# Mutating a nanobody against a Sorangium Roadblock/LAMTOR2 domain

The nanobody covered a largely helical surface of a Roadblock/LAMTOR2 domain-containing protein from Sorangium. Leucines, alanines and a glycine formed a nonpolar patch there, bordered by acidic side chains and a polar loop.

Target sequence: MKPQQAPTDVPRDAVGRCLEEAAQGSGVRAVALAGEQGTLLGGAGGEEDLALLAALGAGCADRIAGYAELDELVDVVSGGDDFYATRLTVCDRTFYLASIGARIPRQHKVAAELGKILAPVLSA

Starting nanobody: QLQLVESGGGLVQAGGSMRLSCAASGTSFNGLMGWHRQAPGKQRELVAKILLDHAFYDDSVKGRFTISRDNTKNTVYLQMNSLKVEDTAVYYCAAIEFTDPGAEYWGQGTQVTVSS

Folding the sequences together gives this model.
Amino acid sequence: MKPQQAPTDVPRDAVGRCLEEAAQGSGVRAVALAGEQGTLLGGAGGEEDLALLAALGAGCADRIAGYAELDELVDVVSGGDDFYATRLTVCDRTFYLASIGARIPRQHKVAAELGKILAPVLSA
Amino acid sequence: QLQLVESGGGLVQAGGSMRLSCAASGTSFNGLMGWHRQAPGKQRELVAKILLDHAFYDDSVKGRFTISRDNTKNTVYLQMNSLKVEDTAVYYCAAIEFTDPGAEYWGQGTQVTVSS
């Protein structure tokens, strides 16, 4: 029996493609999906630090009052551009979606597509 | 749930160096970690903070202190060089865990005393 796929190999590439497609035509410069602990699960963008973007997505999305201490790091990753972070529920688990430049549109559809990608890894 | 354990404090002469360590218990931790200090009669103040490999410092310690992180050990370090009497304080490790709900954790503190 072949061992299960490594999470960093399969989920990252597929997640990145999903996010890149969702970002087309939206003004998004970079986007990252983070797990509950802020770990980068996949992303798309030019020269932006996707790992930092993912961690900041987890730290800044709608749940932690008083974490203004992250503002300097937001400036680093965004270069002063607009930064967006939101919570997503995928397969009954919490993830975070962060983007620079614009908000990812149609996030309900993005969560559904991510569910198809992540379900095999989450159920294992 | 996360526990922070500081070590490395003590007595040092001005101009000397000291390294503080803060080990976080549990599995991998990707949140914000940092060091704060509190001198007698003063409010606790930020010294340095780090997220992944991105570090920020209070102006009073820039160029003298270096914060770093070893992800394999879940440990953050504060290398303190060119120490001054003004650096005398209790140094606290702090962490913000990016869970739902998020949580802020503090260590018990370690005394650093810089003698002239």

All structures and mutational effects were inferred from computational predictions rather than measured. Numbering is sequential along each chain, and residues belong to the binder unless assigned to the target.

Initially, CDR2 rested L51 against target L52, A55, L56 and L73, while K49 formed a salt bridge with target E72. In CDR3, F98 lay over target A55, A58, G59 and L70. Each round mutated the running best, and only improvements were carried forward.

## Round 1: L51E and F98E

L51E with F98E gave a far poorer predicted binder than the starting design. Both residues had covered nonpolar helical surface, where burying a carboxylate is probably costly. The variant could not be placed reliably on the target, so its contacts were unknown.

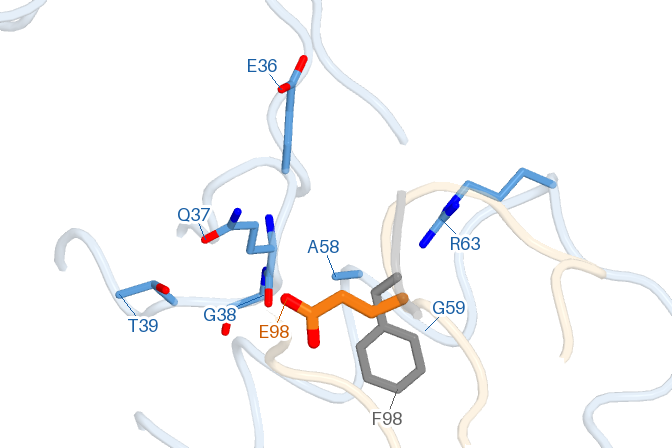
F98E, laid onto the earlier pose near target E36, A58 and G59, with the old side chain gray, the new one orange and target residues blue. Here and below, any dashes link polar atoms that lie close in one sampled model; the description keeps to bonds found in a majority of the models.

## Round 2: D53R, I96F and F98Y

Combining D53R, I96F and F98Y produced a much poorer predicted binder, with no dependable pose. In CDR2, arginine might have relieved repulsion between D53 and target D49. However, I96, against target Y67, grew bulkier, and F98 gained a hydroxyl in nonpolar surroundings. Crowding in CDR3 may have outweighed any electrostatic benefit.

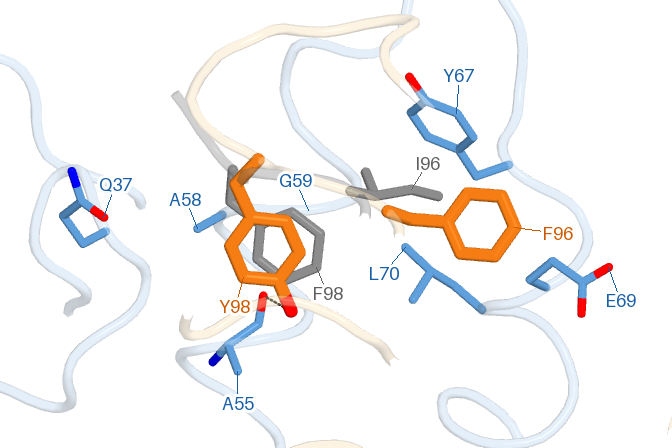
F98Y and I96F beside target A55, A58, G59, Y67 and L70.

## Round 3: F98A and T99Q

The F98A, T99Q variant was also a far poorer predicted binder, and its placement was uncertain. T99 had made no consistent contact, whereas alanine removed the ring covering target A58 and G59. Lost packing was a plausible cause, though the mutations were not tested separately.

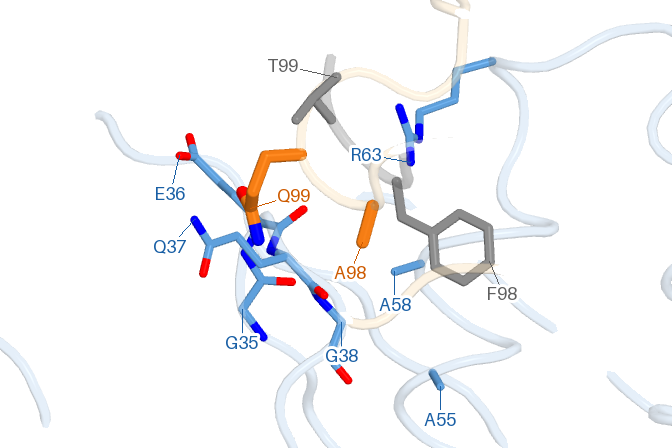
F98A and T99Q, laid onto the earlier pose near target E36, Q37, A55 and A58.

## Round 4: T99G, G102F and E104R

T99G, G102F and E104R together made a better predicted binder, which became the running best. E104 had lacked a steady partner, but R104 formed a salt bridge with target E69. G102 had only grazed target I64 and Y67, whereas F102 lay against target R63. G99 now lightly approached target E36, A58, R63 and Y96. Charge pairing, added packing and a more compact residue 99 could each have helped CDR3 settle.

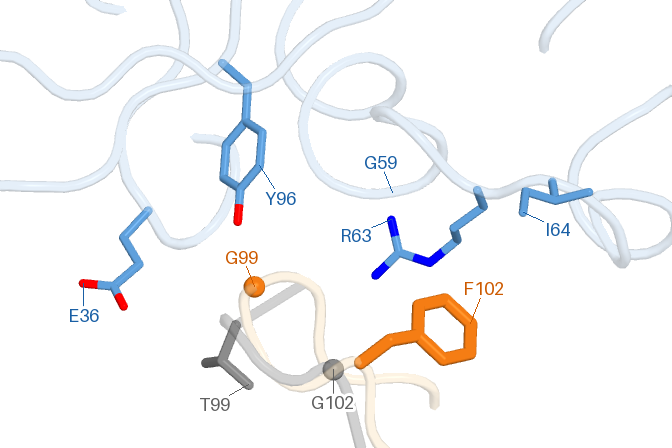
T99G and G102F near target E36, R63, I64 and Y96.

## Round 5: H54E and F98T

With H54E and F98T, the nanobody was a far poorer predicted binder than the new running best, and no reliable complex emerged. H54 in CDR2 had hydrogen-bonded to target D49 and contacted target L52 and L73. Glutamate could repel that aspartate, while threonine would replace little of the F98 ring's surface.

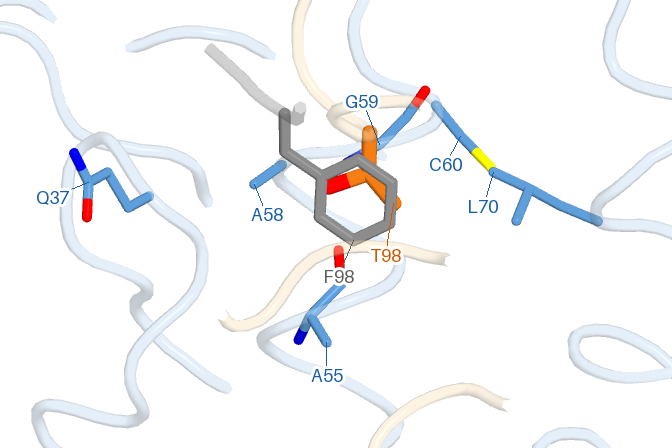
F98T, laid onto the earlier pose near target A55, A58, G59 and L70.

## Round 6: F56R and F102Q

F56R plus F102Q yielded a comparable predicted binder and was not kept. In CDR2, F56 had lain against target E72, L73 and V76; arginine retained only target E72, adding a salt bridge to it. Q102 still met target R63, reached target Y67 and hydrogen-bonded to the backbone of target A58 and G59. G99 also gained a backbone hydrogen bond with target E36. New polar interactions apparently offset the lost nonpolar packing.

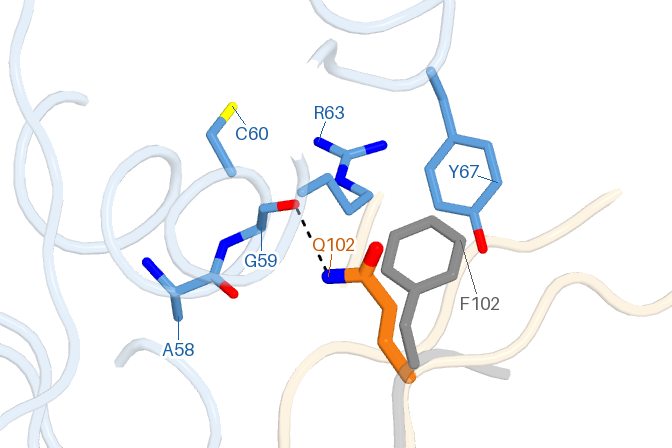
F102Q beside target A58, G59, R63 and Y67.

## Round 7: L32W and H54G

Introducing L32W and H54G left a much poorer predicted binder, whose position was unresolved. L32 in CDR1 had skimmed target E69, L70 and L73, and there may have been too little room for tryptophan. Glycine meanwhile removed the side chain that bonded to target D49 and may have loosened CDR2.

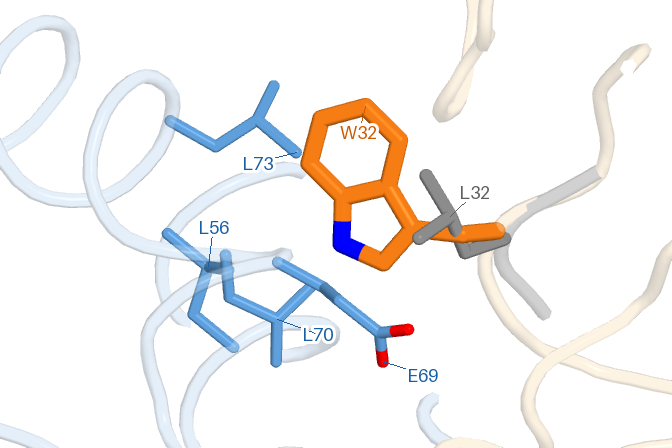
L32W, laid onto the earlier pose near target L56, E69, L70 and L73.

## Round 8: G99H and R104G

G99H with R104G resulted in a far poorer predicted binder that lacked a trustworthy pose. Removing the arginine eliminated the salt bridge to target E69, and histidine added bulk where glycine had approached target E36 and Y96. Either could have contributed.

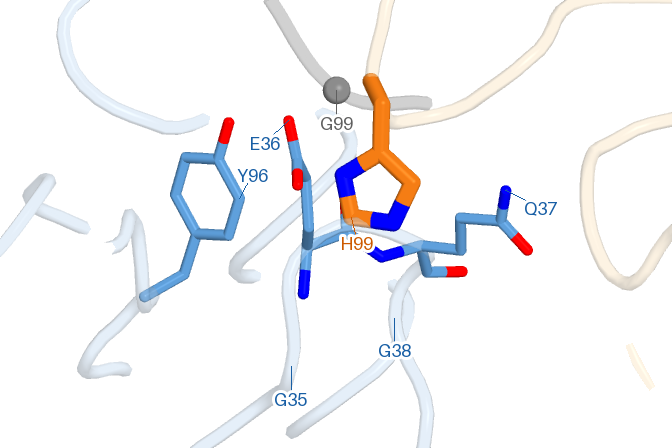
G99H, laid onto the earlier pose near target E36, Q37 and Y96.

## Round 9: F56Y and F98E

The pair F56Y and F98E likewise gave a far poorer predicted binder, without a well-defined complex. Tyrosine added a hydroxyl near target L73 and V76, and glutamate again substituted charge for a ring on the nonpolar patch. The resemblance to round 1 suggested, without isolating, a penalty from F98E.

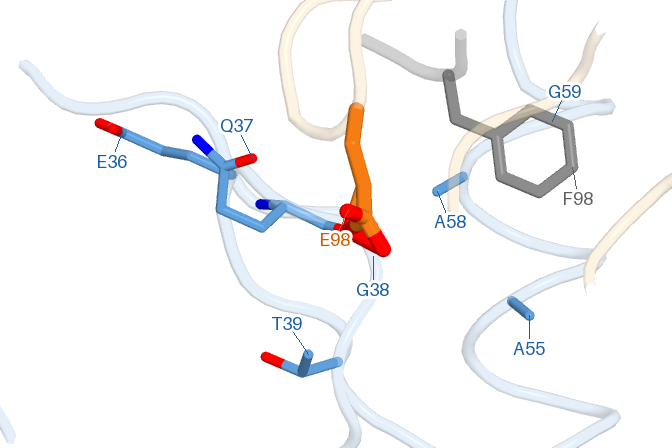
F98E near target E36, Q37, A55, A58 and G59.

## Round 10: I96L and G99S

I96L and G99S made a poorer predicted binder. Leucine, like isoleucine, only brushed target E69. S99 exchanged glycine's light contacts for a backbone hydrogen bond to target R63, and F102 reached target G59. However, H54 lost target L73 and F98 lost target A55, so the new bond may have come at the expense of packing elsewhere.

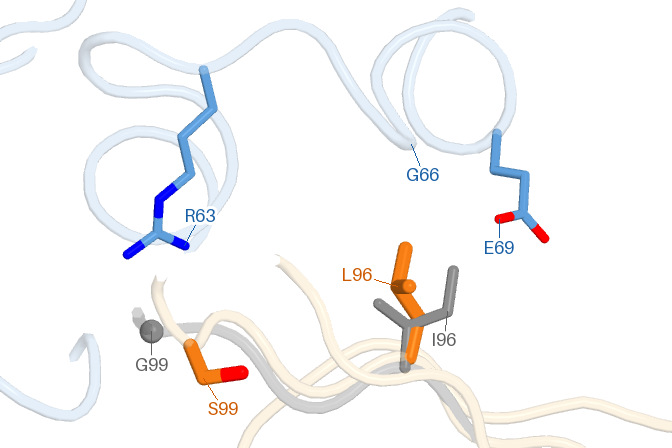
G99S and I96L near target R63, G66 and E69, with the old binder laid onto the new pose.

## Round 11: F56T, F98V and F102Y

The triple mutant F56T, F98V, F102Y was a far poorer predicted binder and could not be positioned with confidence. The rings at 56 and 98 gave way to short, branched side chains that probably covered the helices less fully. Any effect of tyrosine near target R63 could not be separated from these changes.

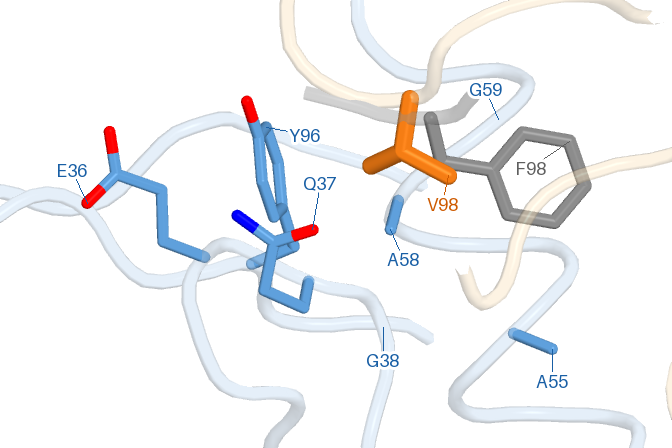
F98V near target A55, A58, G59 and Y96.

## Round 12: F56Y and G99N

Pairing F56Y with G99N produced a much poorer predicted binder. Y56 stayed against target E72 but lost target L73 and V76, and H54 also lost target L73. N99 made only glancing contact with target E36 and Q37. The variant seemed to surrender nonpolar packing with little in return.

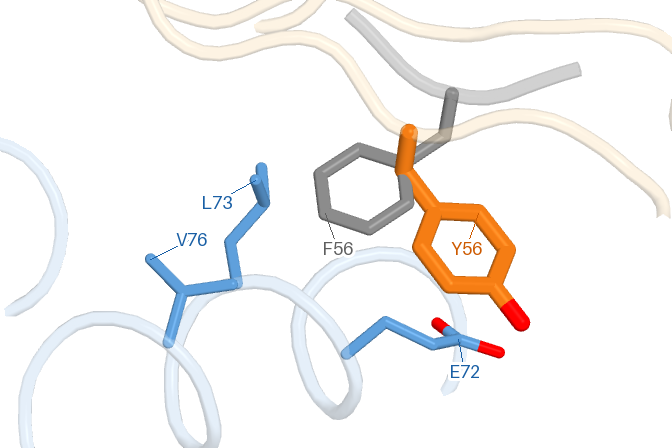
F56Y beside target E72, L73 and V76.

## Round 13: F56I and F102Y

F56I and F102Y gave a better predicted binder, and both entered the running best. I56 kept target E72 and L73 but not V76, Y102 lay against target R63 as phenylalanine had, and H54 lost target L73. Isoleucine preserved a nonpolar side chain beside the helix, but the contacts did not explain the gain.

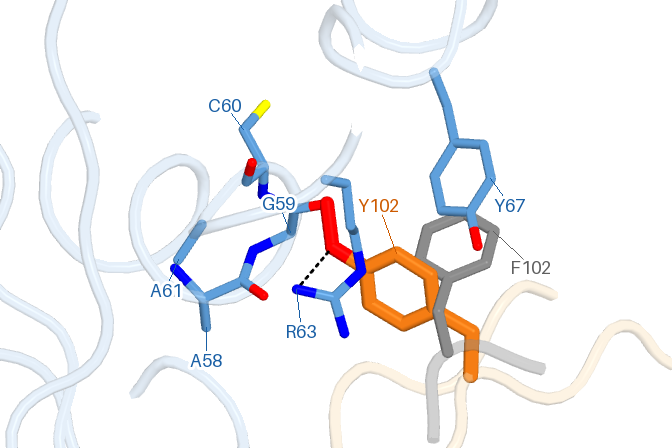
F102Y beside target A58, G59, R63 and Y67.

## Round 14: H54L, I56L and F98N

With H54L, I56L and F98N, the design was a poorer predicted binder than the updated running best. L54 traded the hydrogen bond to target D49 for packing against target L73 and V76, while L56 matched isoleucine's contacts. N98 kept target A58 but left target G59 and L70, meeting target Y96 and bonding to the backbone of target E36. L51 also lost target L73. The new contacts, including those of N30 with target Q37 and G38, may have compensated only in part.

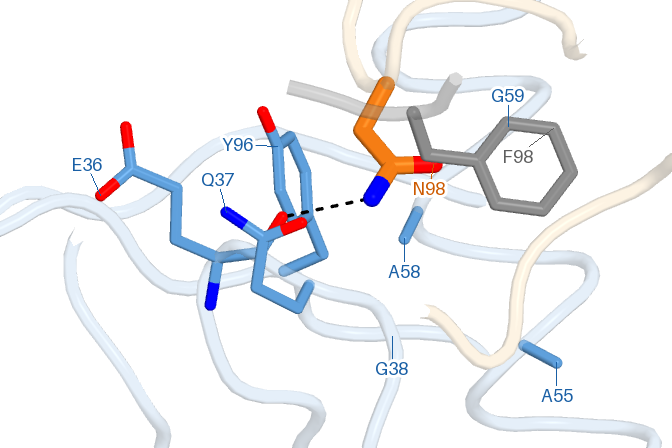
F98N near target E36, A58, G59 and Y96.

## Round 15: F98Y and Y102D

F98Y combined with Y102D made a far poorer predicted binder, which sat differently on the target. Y98 hydrogen-bonded to the backbone of target A55 and reached target Q37 and G38, but lost target L70. D102 gave up target R63 and found no lasting partner. Accommodating the hydroxyl at 98, losing the ring at 102, or both may have displaced CDR3.

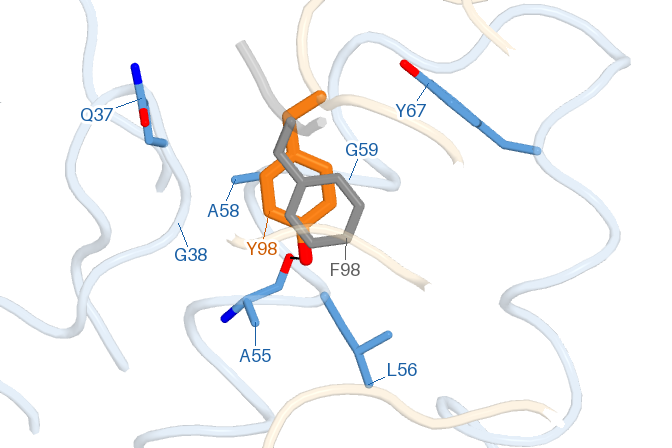
F98Y near target Q37, G38, A55, A58 and G59.

## Round 16: S28I and I96L

The S28I, I96L variant was a better predicted binder and became the running best. In CDR1, I28 lost serine's faint contact with target Q37, while neighbouring T27 settled against that residue. L96 remained at the fringe of target E69, and D100 came close to the like-charged target E36. An indirect effect on loop shape was possible, but the contacts offered no clear explanation.

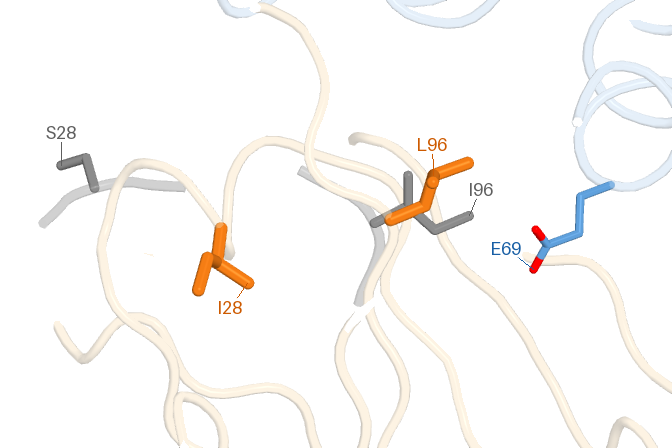
I96L and S28I, shown with target E69.

## Round 17: I56H and F98A

I56H and F98A led to a far poorer predicted binder with no credible placement. Histidine brought polarity to a position beside target E72 and L73. As in round 3, alanine probably left target A58, G59 and L70 poorly covered.

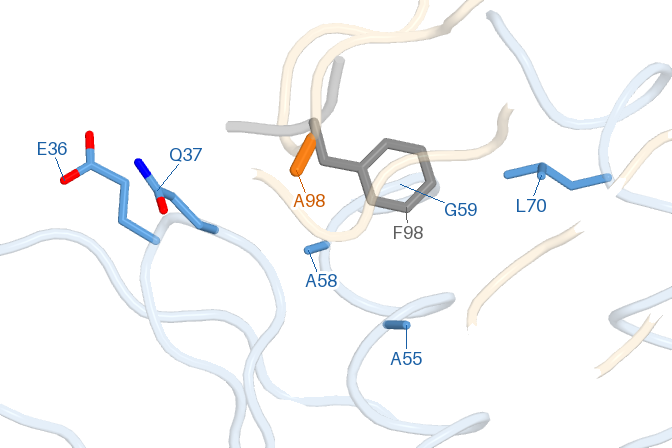
F98A near target A55, A58, G59 and L70.

## Round 18: H54V, G99F and Y102S

Together, H54V, G99F and Y102S gave a much poorer predicted binder in an altered pose. V54 added target L73 and V76 to histidine's contact with target L52. F99 pressed against target E36 and Q37, while T27 lost target Q37. Y102 had covered target G59 and bonded to its backbone, but serine made no stable contact. Bulk at 99 and detachment at 102 may have outweighed the added packing.

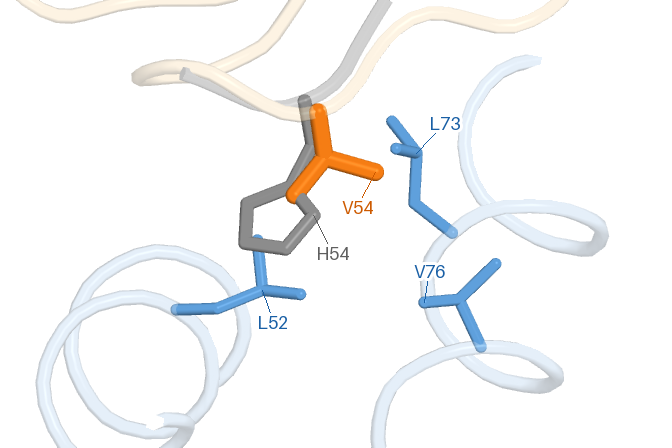
H54V beside target L52, L73 and V76.

## The resulting design

The overall best design came from round 16 and was a far better predicted binder than the start, with a confidently modelled interface. Relative to the starting sequence, it carried S28I, F56I, I96L, T99G, G102Y and E104R.

Final sequence: QLQLVESGGGLVQAGGSMRLSCAASGTIFNGLMGWHRQAPGKQRELVAKILLDHAIYDDSVKGRFTISRDNTKNTVYLQMNSLKVEDTAVYYCAALEFGDPYARYWGQGTQVTVSS

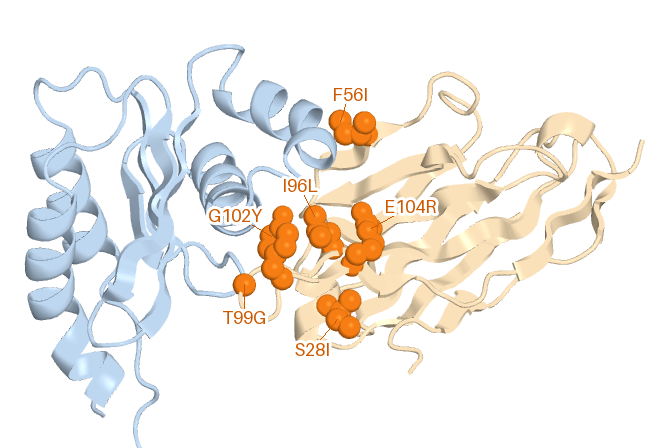
The final complex, with the target pale blue, the binder pale orange and side chains that differ from the start as orange spheres.

## What the target wants from a binder

The predictions favored a nonpolar centre, with L51 against target L52, A55, L56 and L73, and F98 over target A58, G59 and L70. Every variant that replaced F98 was a poorer predicted binder, even with tyrosine, although each carried other mutations. L32, H54 and I56 extended this packing.

Around that centre, the favored designs paired K49 with target E72 and R104 with target E69. They kept glycine at 99 and a side chain at 102 able to reach target G59 or R63, tyrosine in the best design. Arginine at 56 with glutamine at 102 was tolerated.

With the caution that mutations always came in combination, the predictions argued against acidic residues at 51, 54 or 98, tryptophan at 32, tyrosine at 56, any side chain tried at 99, and short polar residues at 102. Most consistently, they favored keeping phenylalanine at 98 on the target's nonpolar helical patch.